A tryptophan on a helix marked one side of the binding site on the target, a DUF4268 domain-containing protein. Beside it lay strands bearing phenylalanines and charged residues. A 74-residue minibinder was varied against this site, and each round was compared with the baseline, the best design up to that point. All structures and binding outcomes described here were computed, and none was measured.

Target sequence: MFLFRKKEMDIAAAKQFWKWFVENEQWIIDNVSSNGVEVVWAIDAQIKPVFPYFKKELEFQLGFNHGIGKFFFFHFGNKNLISDAQKLDELMPESLRQRWSFVIEK

Starting binder: VNPNPKTIEEVLEAAEELFREYAERGFVGLEKFLRKLRRLLEEGASPEEEREAARRFRRLRRYLRRVEREFRRQ

## Round 1: E16R

The replacement E16R reversed a charge in binder helix 1, where the glutamate had no stable target contact. Relative to the starting baseline, it made the predicted interaction stronger and was kept. R16 made no lasting contact either, but binder F27 now met target Q61, L62 and F72, suggesting an indirect effect.

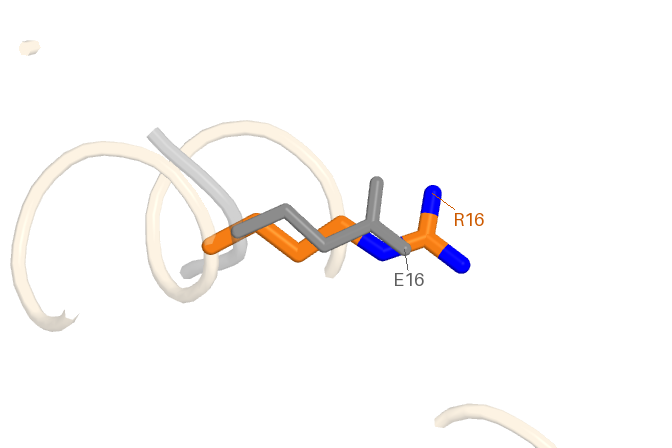
E16R, with the old side chain gray and the new one orange; target residues, blue in close-ups, are too distant to appear. In every panel, a dashed line is a polar contact in that particular model; the text counts only contacts that most of the models share.

## Round 2: F27L and F71W

Binder loop residue F27 had touched target Q61, L62, G63 and F72, and F71 in helix 3 had touched target K70. The modelled interface with F27L and F71W was better than the baseline's, and both were carried forward. L27 retained L62 and F72, while W71 covered target G63, F64, N65 and K70. The larger indole may have filled this surface better, although neither replacement was tested alone.

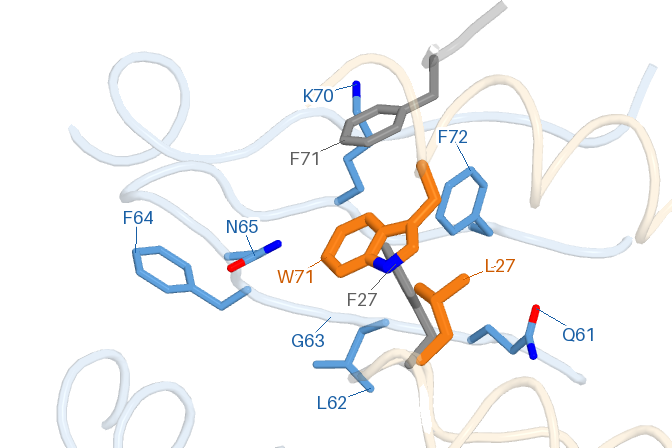
F27L and F71W with target Q61 through N65, K70 and F72.

## Round 3: L30N and R56Y

In helix 2, binder L30 had rested against target E59, Q61 and F74, with a backbone hydrogen bond to F60. Binder R56, in helix 3, had contacted target F76 and formed a salt bridge with E57. The L30N and R56Y variant was predicted to bind far less tightly. N30 only hydrogen-bonded to the target L58 backbone, while Y56 engaged target E59 and F76. Losing either the nonpolar packing or the arginine's charge could have contributed.

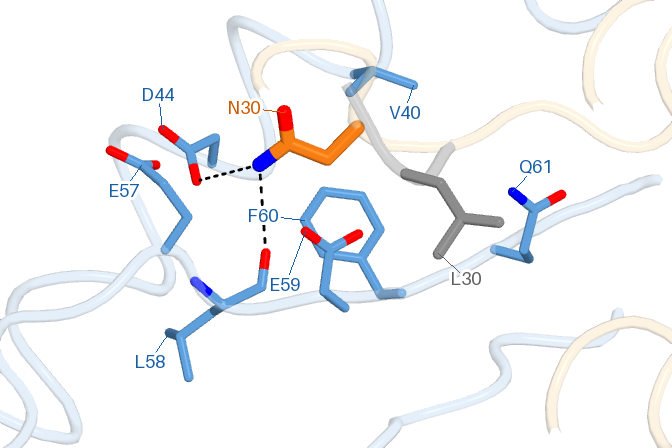
L30N with target V40, D44 and E57 through Q61.

## Round 4: Y63F

Y63F removed the hydroxyl from a helix 3 tyrosine that lay against target F74 and E105. It lowered the predicted affinity. F63 kept both neighbours, so its own contacts did not explain the result, although binder L30 lost touch with target Q61.

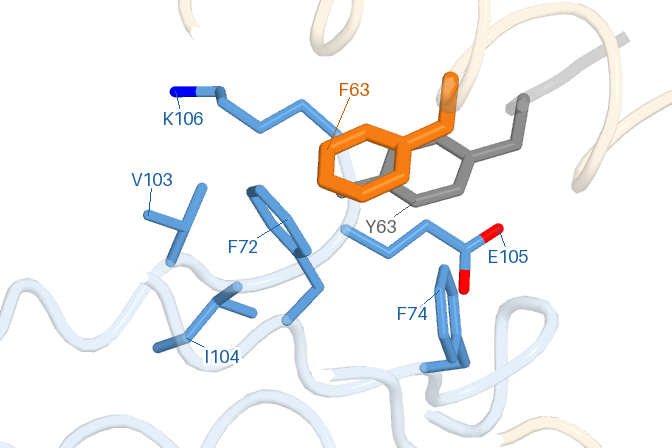
Y63F with target F72, F74 and V103 through K106.

## Round 5: L27F and L30M

L27F restored the original loop residue where leucine had touched target L62 and F72, and L30M altered the binder residue beside target E59, Q61 and F74. With both introduced, much looser binding was predicted. F27 added Q61, whereas M30 lost it but kept the backbone bond to target F60. Flexible methionine may have fitted less well than branched leucine, but the two effects were not separated.

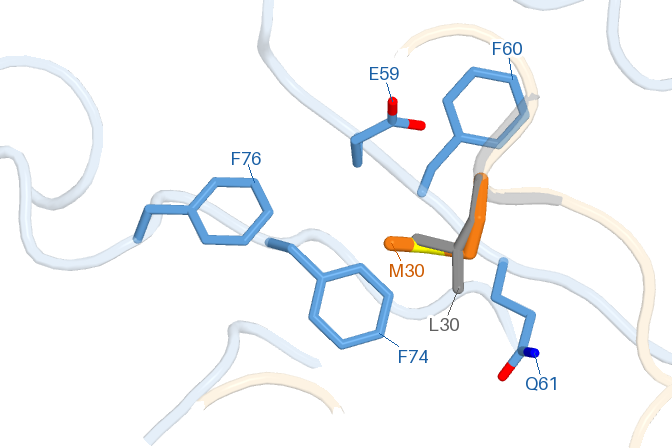
L30M with target E59, F60, Q61, F74 and F76.

## Round 6: V28L

Binder loop residue V28 had nestled against target G36, V40 and L62, bonding backbone to backbone with L62. V28L made computed binding weaker. Leucine reached target V32 and V39, but binder L30 lost its backbone bond to target F60. The extra bulk probably shifted the neighbouring chain.

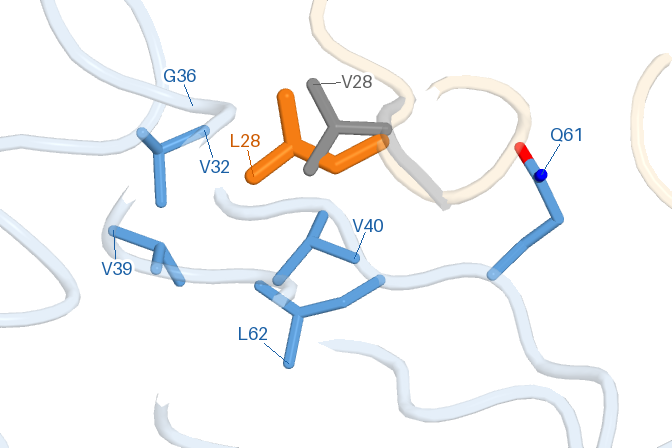
V28L with target V32, G36, V39, V40, Q61 and L62.

## Round 7: G26F and E31L

Binder G26, in the loop, had grazed target L62, G63 and F64, while E31 in helix 2 had contacted target V37, V40 and W41. Relative to the baseline, G26F with E31L made the predicted interaction far weaker. The binder could not be placed reliably, leaving no contacts to interpret. Crowding in the loop and loss of the glutamate's charge were both possible causes.

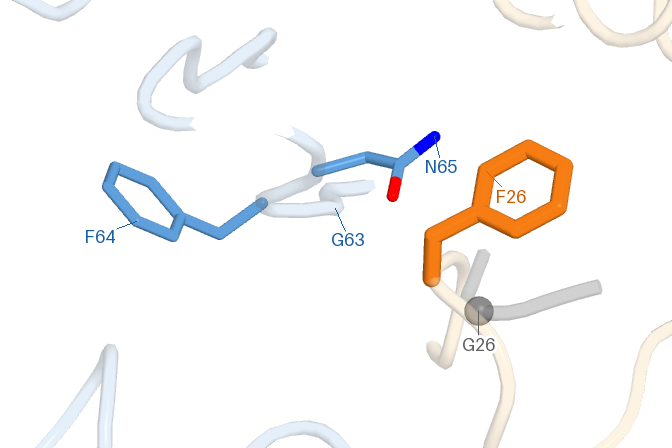
G26F with target G63, F64 and N65.

## Round 8: R35E and Y63P

R35E reversed a helix 2 charge that lay against target W41, and Y63P put proline in place of the tyrosine touching target F74 and E105. The modelled interface was better, and this variant became the baseline. E35 both touched and hydrogen-bonded to W41, P63 met target F74 and F76, and binder K32 gained a salt bridge with target E57. A carboxylate can accept a hydrogen bond from the indole NH, which may have helped, but proline could also have reshaped helix 3.

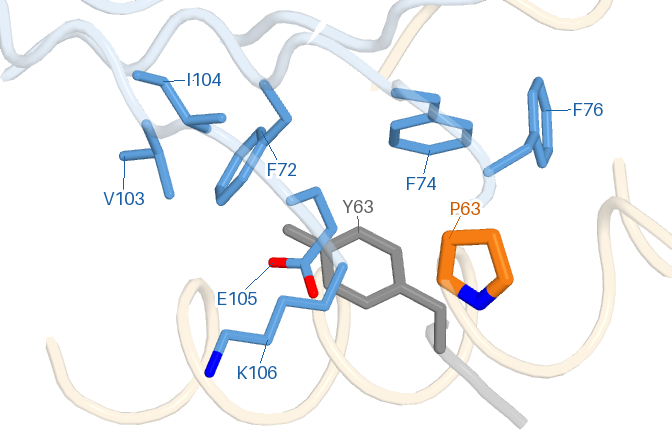
Y63P with target F72, F74, F76 and V103 through K106.

## Round 9: R59S and Q74L

In helix 3, binder R59 had touched target F76 near the like charge of K56, and the binder's terminal Q74 had touched target K70. The R59S and Q74L variant was predicted to bind about as tightly as the baseline and was not adopted. S59 kept F76, and L74 added target I68. Either both replacements mattered little or their effects cancelled.

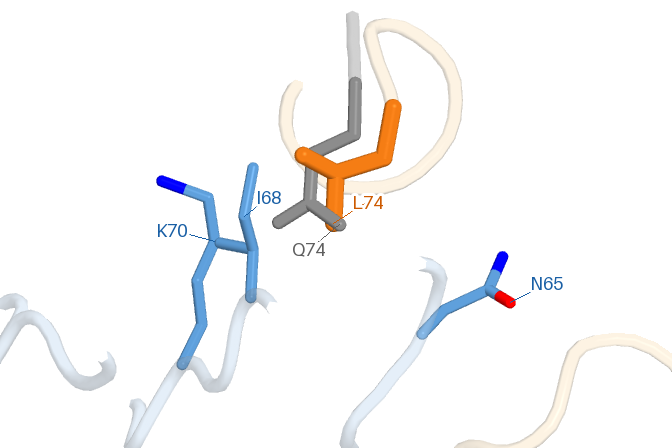
Q74L with target N65, I68 and K70.

## Round 10: E31F

E31F placed an aromatic ring where the binder's glutamate had met target G36 and V37. It sharply lowered the predicted affinity. F31 lay against target V37 and W41, while binder E35 lost its hydrogen bond and packing with W41. This position seemed to suit an acidic side chain better than a hydrophobic one.

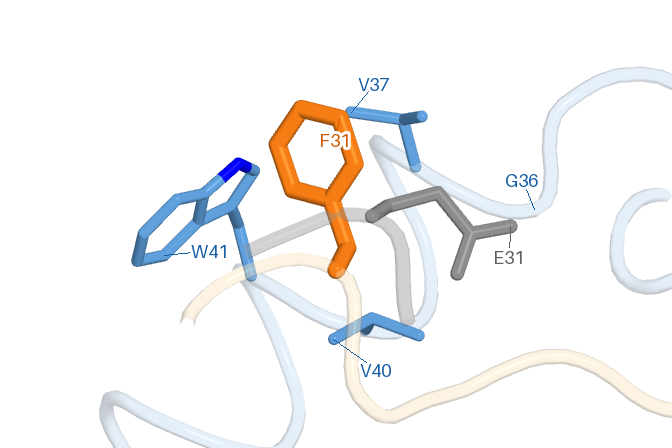
E31F with target G36, V37, V40 and W41.

## Round 11: E31K and R59I

E31K reversed the binder's charge beside target G36 and V37, and R59I replaced the arginine on target F76. Introducing the pair gave much looser modelled binding. Both new residues kept those partners, but the hydrogen bond from binder E35 to target W41 disappeared again. This was consistent with a preference for glutamate at position 31, although R59I may have shared the cost.

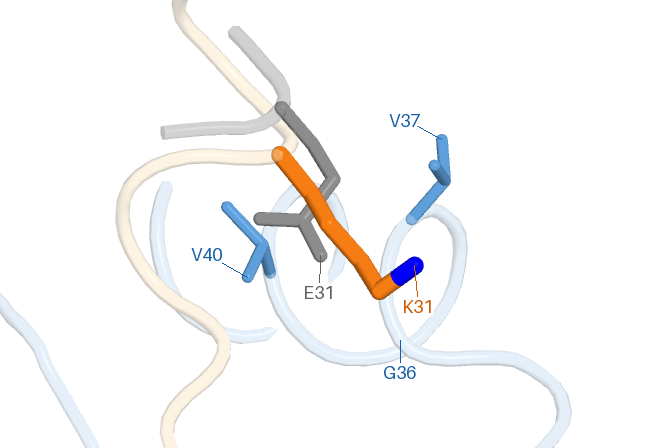
E31K with target G36, V37 and V40.

## Round 12: V28L and G29I

In the binder loop, V28 had contacted target V32, G36, V40 and L62, while G29 had only brushed target V40, F60 and Q61. V28L with G29I made predicted binding far weaker. L28 kept the valine's partners and I29 met Q61, so the local contacts offered little explanation. The loop may have needed glycine's backbone freedom, and V28L had already been unfavorable alone.

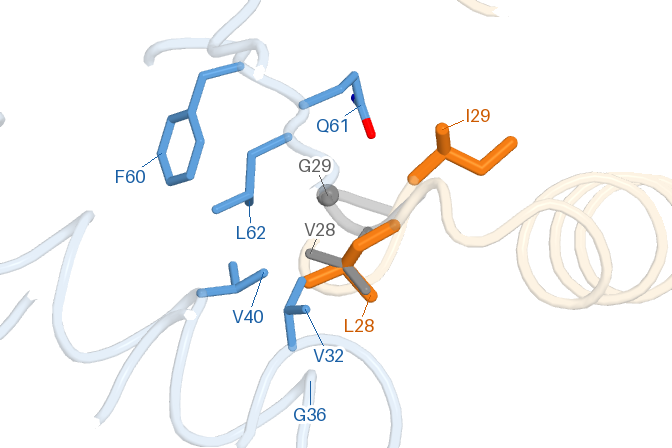
V28L and G29I with target V32, G36, V40 and F60 through L62.

## Round 13: E70G

Binder E70, in helix 3, had lain against target K70 and F72 and formed a salt bridge with K70. Relative to the baseline, E70G made the computed interaction far weaker. Glycine scarcely reached K70, and distant contacts changed too, with binder E35 leaving target W41. Loss of the ion pair and glycine's poor helix propensity probably both contributed.

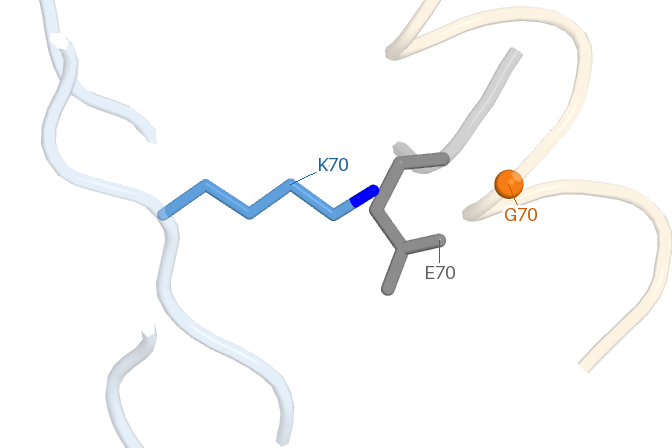
E70G with target K70, the old binder overlaid on the new pose.

## Round 14: G29Y and K32T

G29Y enlarged the loop glycine near target V40, F60 and Q61. K32T removed a helix 2 lysine that had touched target V40 and W41, formed salt bridges with D44 and E57, and hydrogen-bonded to the L58 backbone. The predicted interface was far worse than the baseline's. No dependable binding arrangement emerged. Short, neutral threonine was unlikely to sustain the lysine's network, and tyrosine may have crowded the loop.

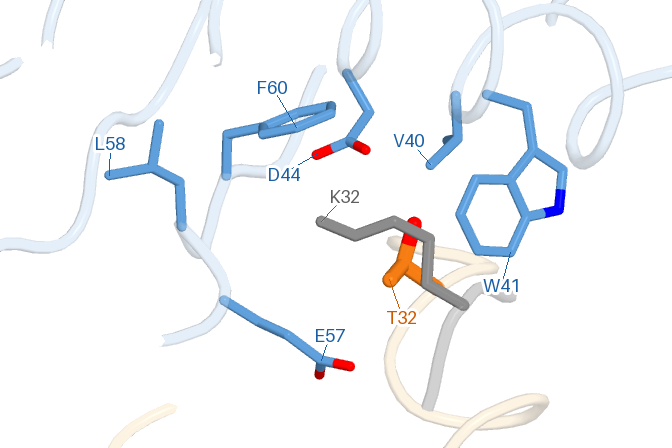
K32T with target V40, W41, D44, E57, L58 and F60.

## Round 15: R56T

Binder R56 had touched target E57 and formed a salt bridge with E59. The R56T variant was expected to bind about as tightly as the baseline, which stayed in place. T56 made only marginal contact with E59, suggesting that this salt bridge contributed little.

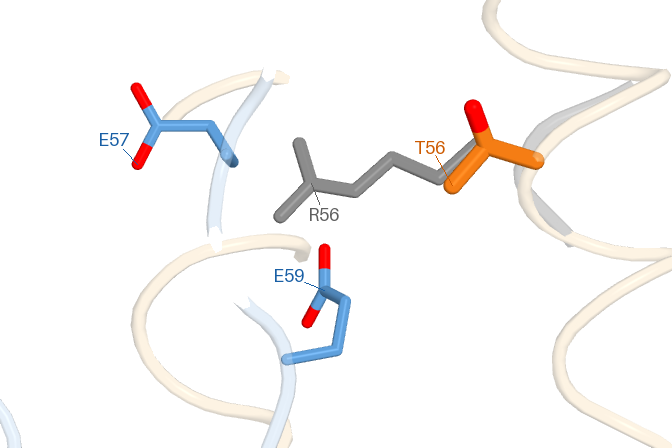
R56T with target E57 and E59.

## Round 16: E31L and P63Q

E31L removed the binder's charge beside target G36 and V37, and P63Q replaced the proline on target F74 and F76. Together they greatly lowered the predicted affinity. L31 kept the same neighbours, while Q63 retained F74, lost F76 and hydrogen-bonded to the target K106 backbone. The missing glutamate was again a plausible cause, though P63Q could not be excluded.

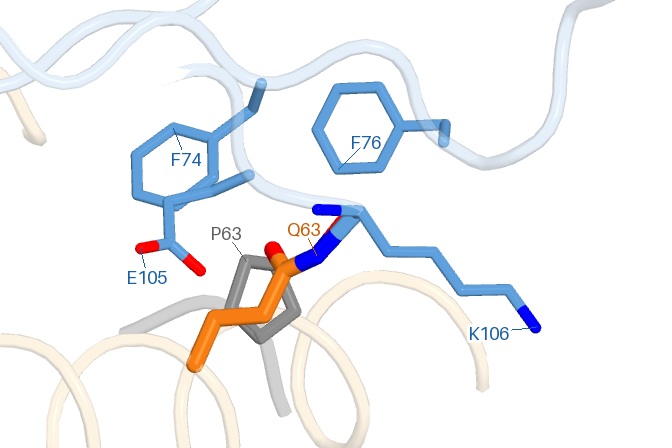
P63Q with target F74, F76, E105 and K106.

## The final design and the target's preferences

The best design came from round 8 and carried E16R, F27L, R35E, Y63P and F71W. It was predicted to bind far better than the starting binder, and its interface was modelled with confidence.

Final binder: VNPNPKTIEEVLEAARELFREYAERGLVGLEKFLEKLRRLLEEGASPEEEREAARRFRRLRRPLRRVEREWRRQ

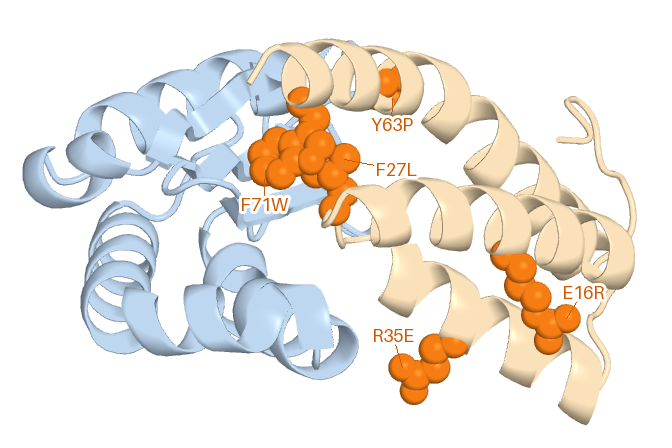
The final complex, with the target pale blue, the binder pale orange and side chains that differ from the start as orange spheres.

The predictions favored a compact binder loop, with valine at position 28 fitting against the target helix and pairing its backbone with target L62. In helix 2 they favored glutamate at 31 beside target G36 and V37, lysine at 32 bridging target D44 and E57, and glutamate at 35 against target W41. In helix 3, nonpolar L60, P63, L64 and V67 covered target F72, F74 and F76, acidic E70 paired with target K70, and the broad ring of W71 spanned target G63 through N65. Support for binder L27, K32, E35, P63 and W71 came only from paired replacements, while positions 56, 59 and 74 appeared more tolerant.

The predictions disfavored leucine at binder position 28, glycine at 70 and every variant lacking E31. Pairs that enlarged binder G26 or G29, or replaced L30 or K32, also fared poorly. Overall, they favored a snug loop and well-placed charges over added hydrophobic bulk near the target helix.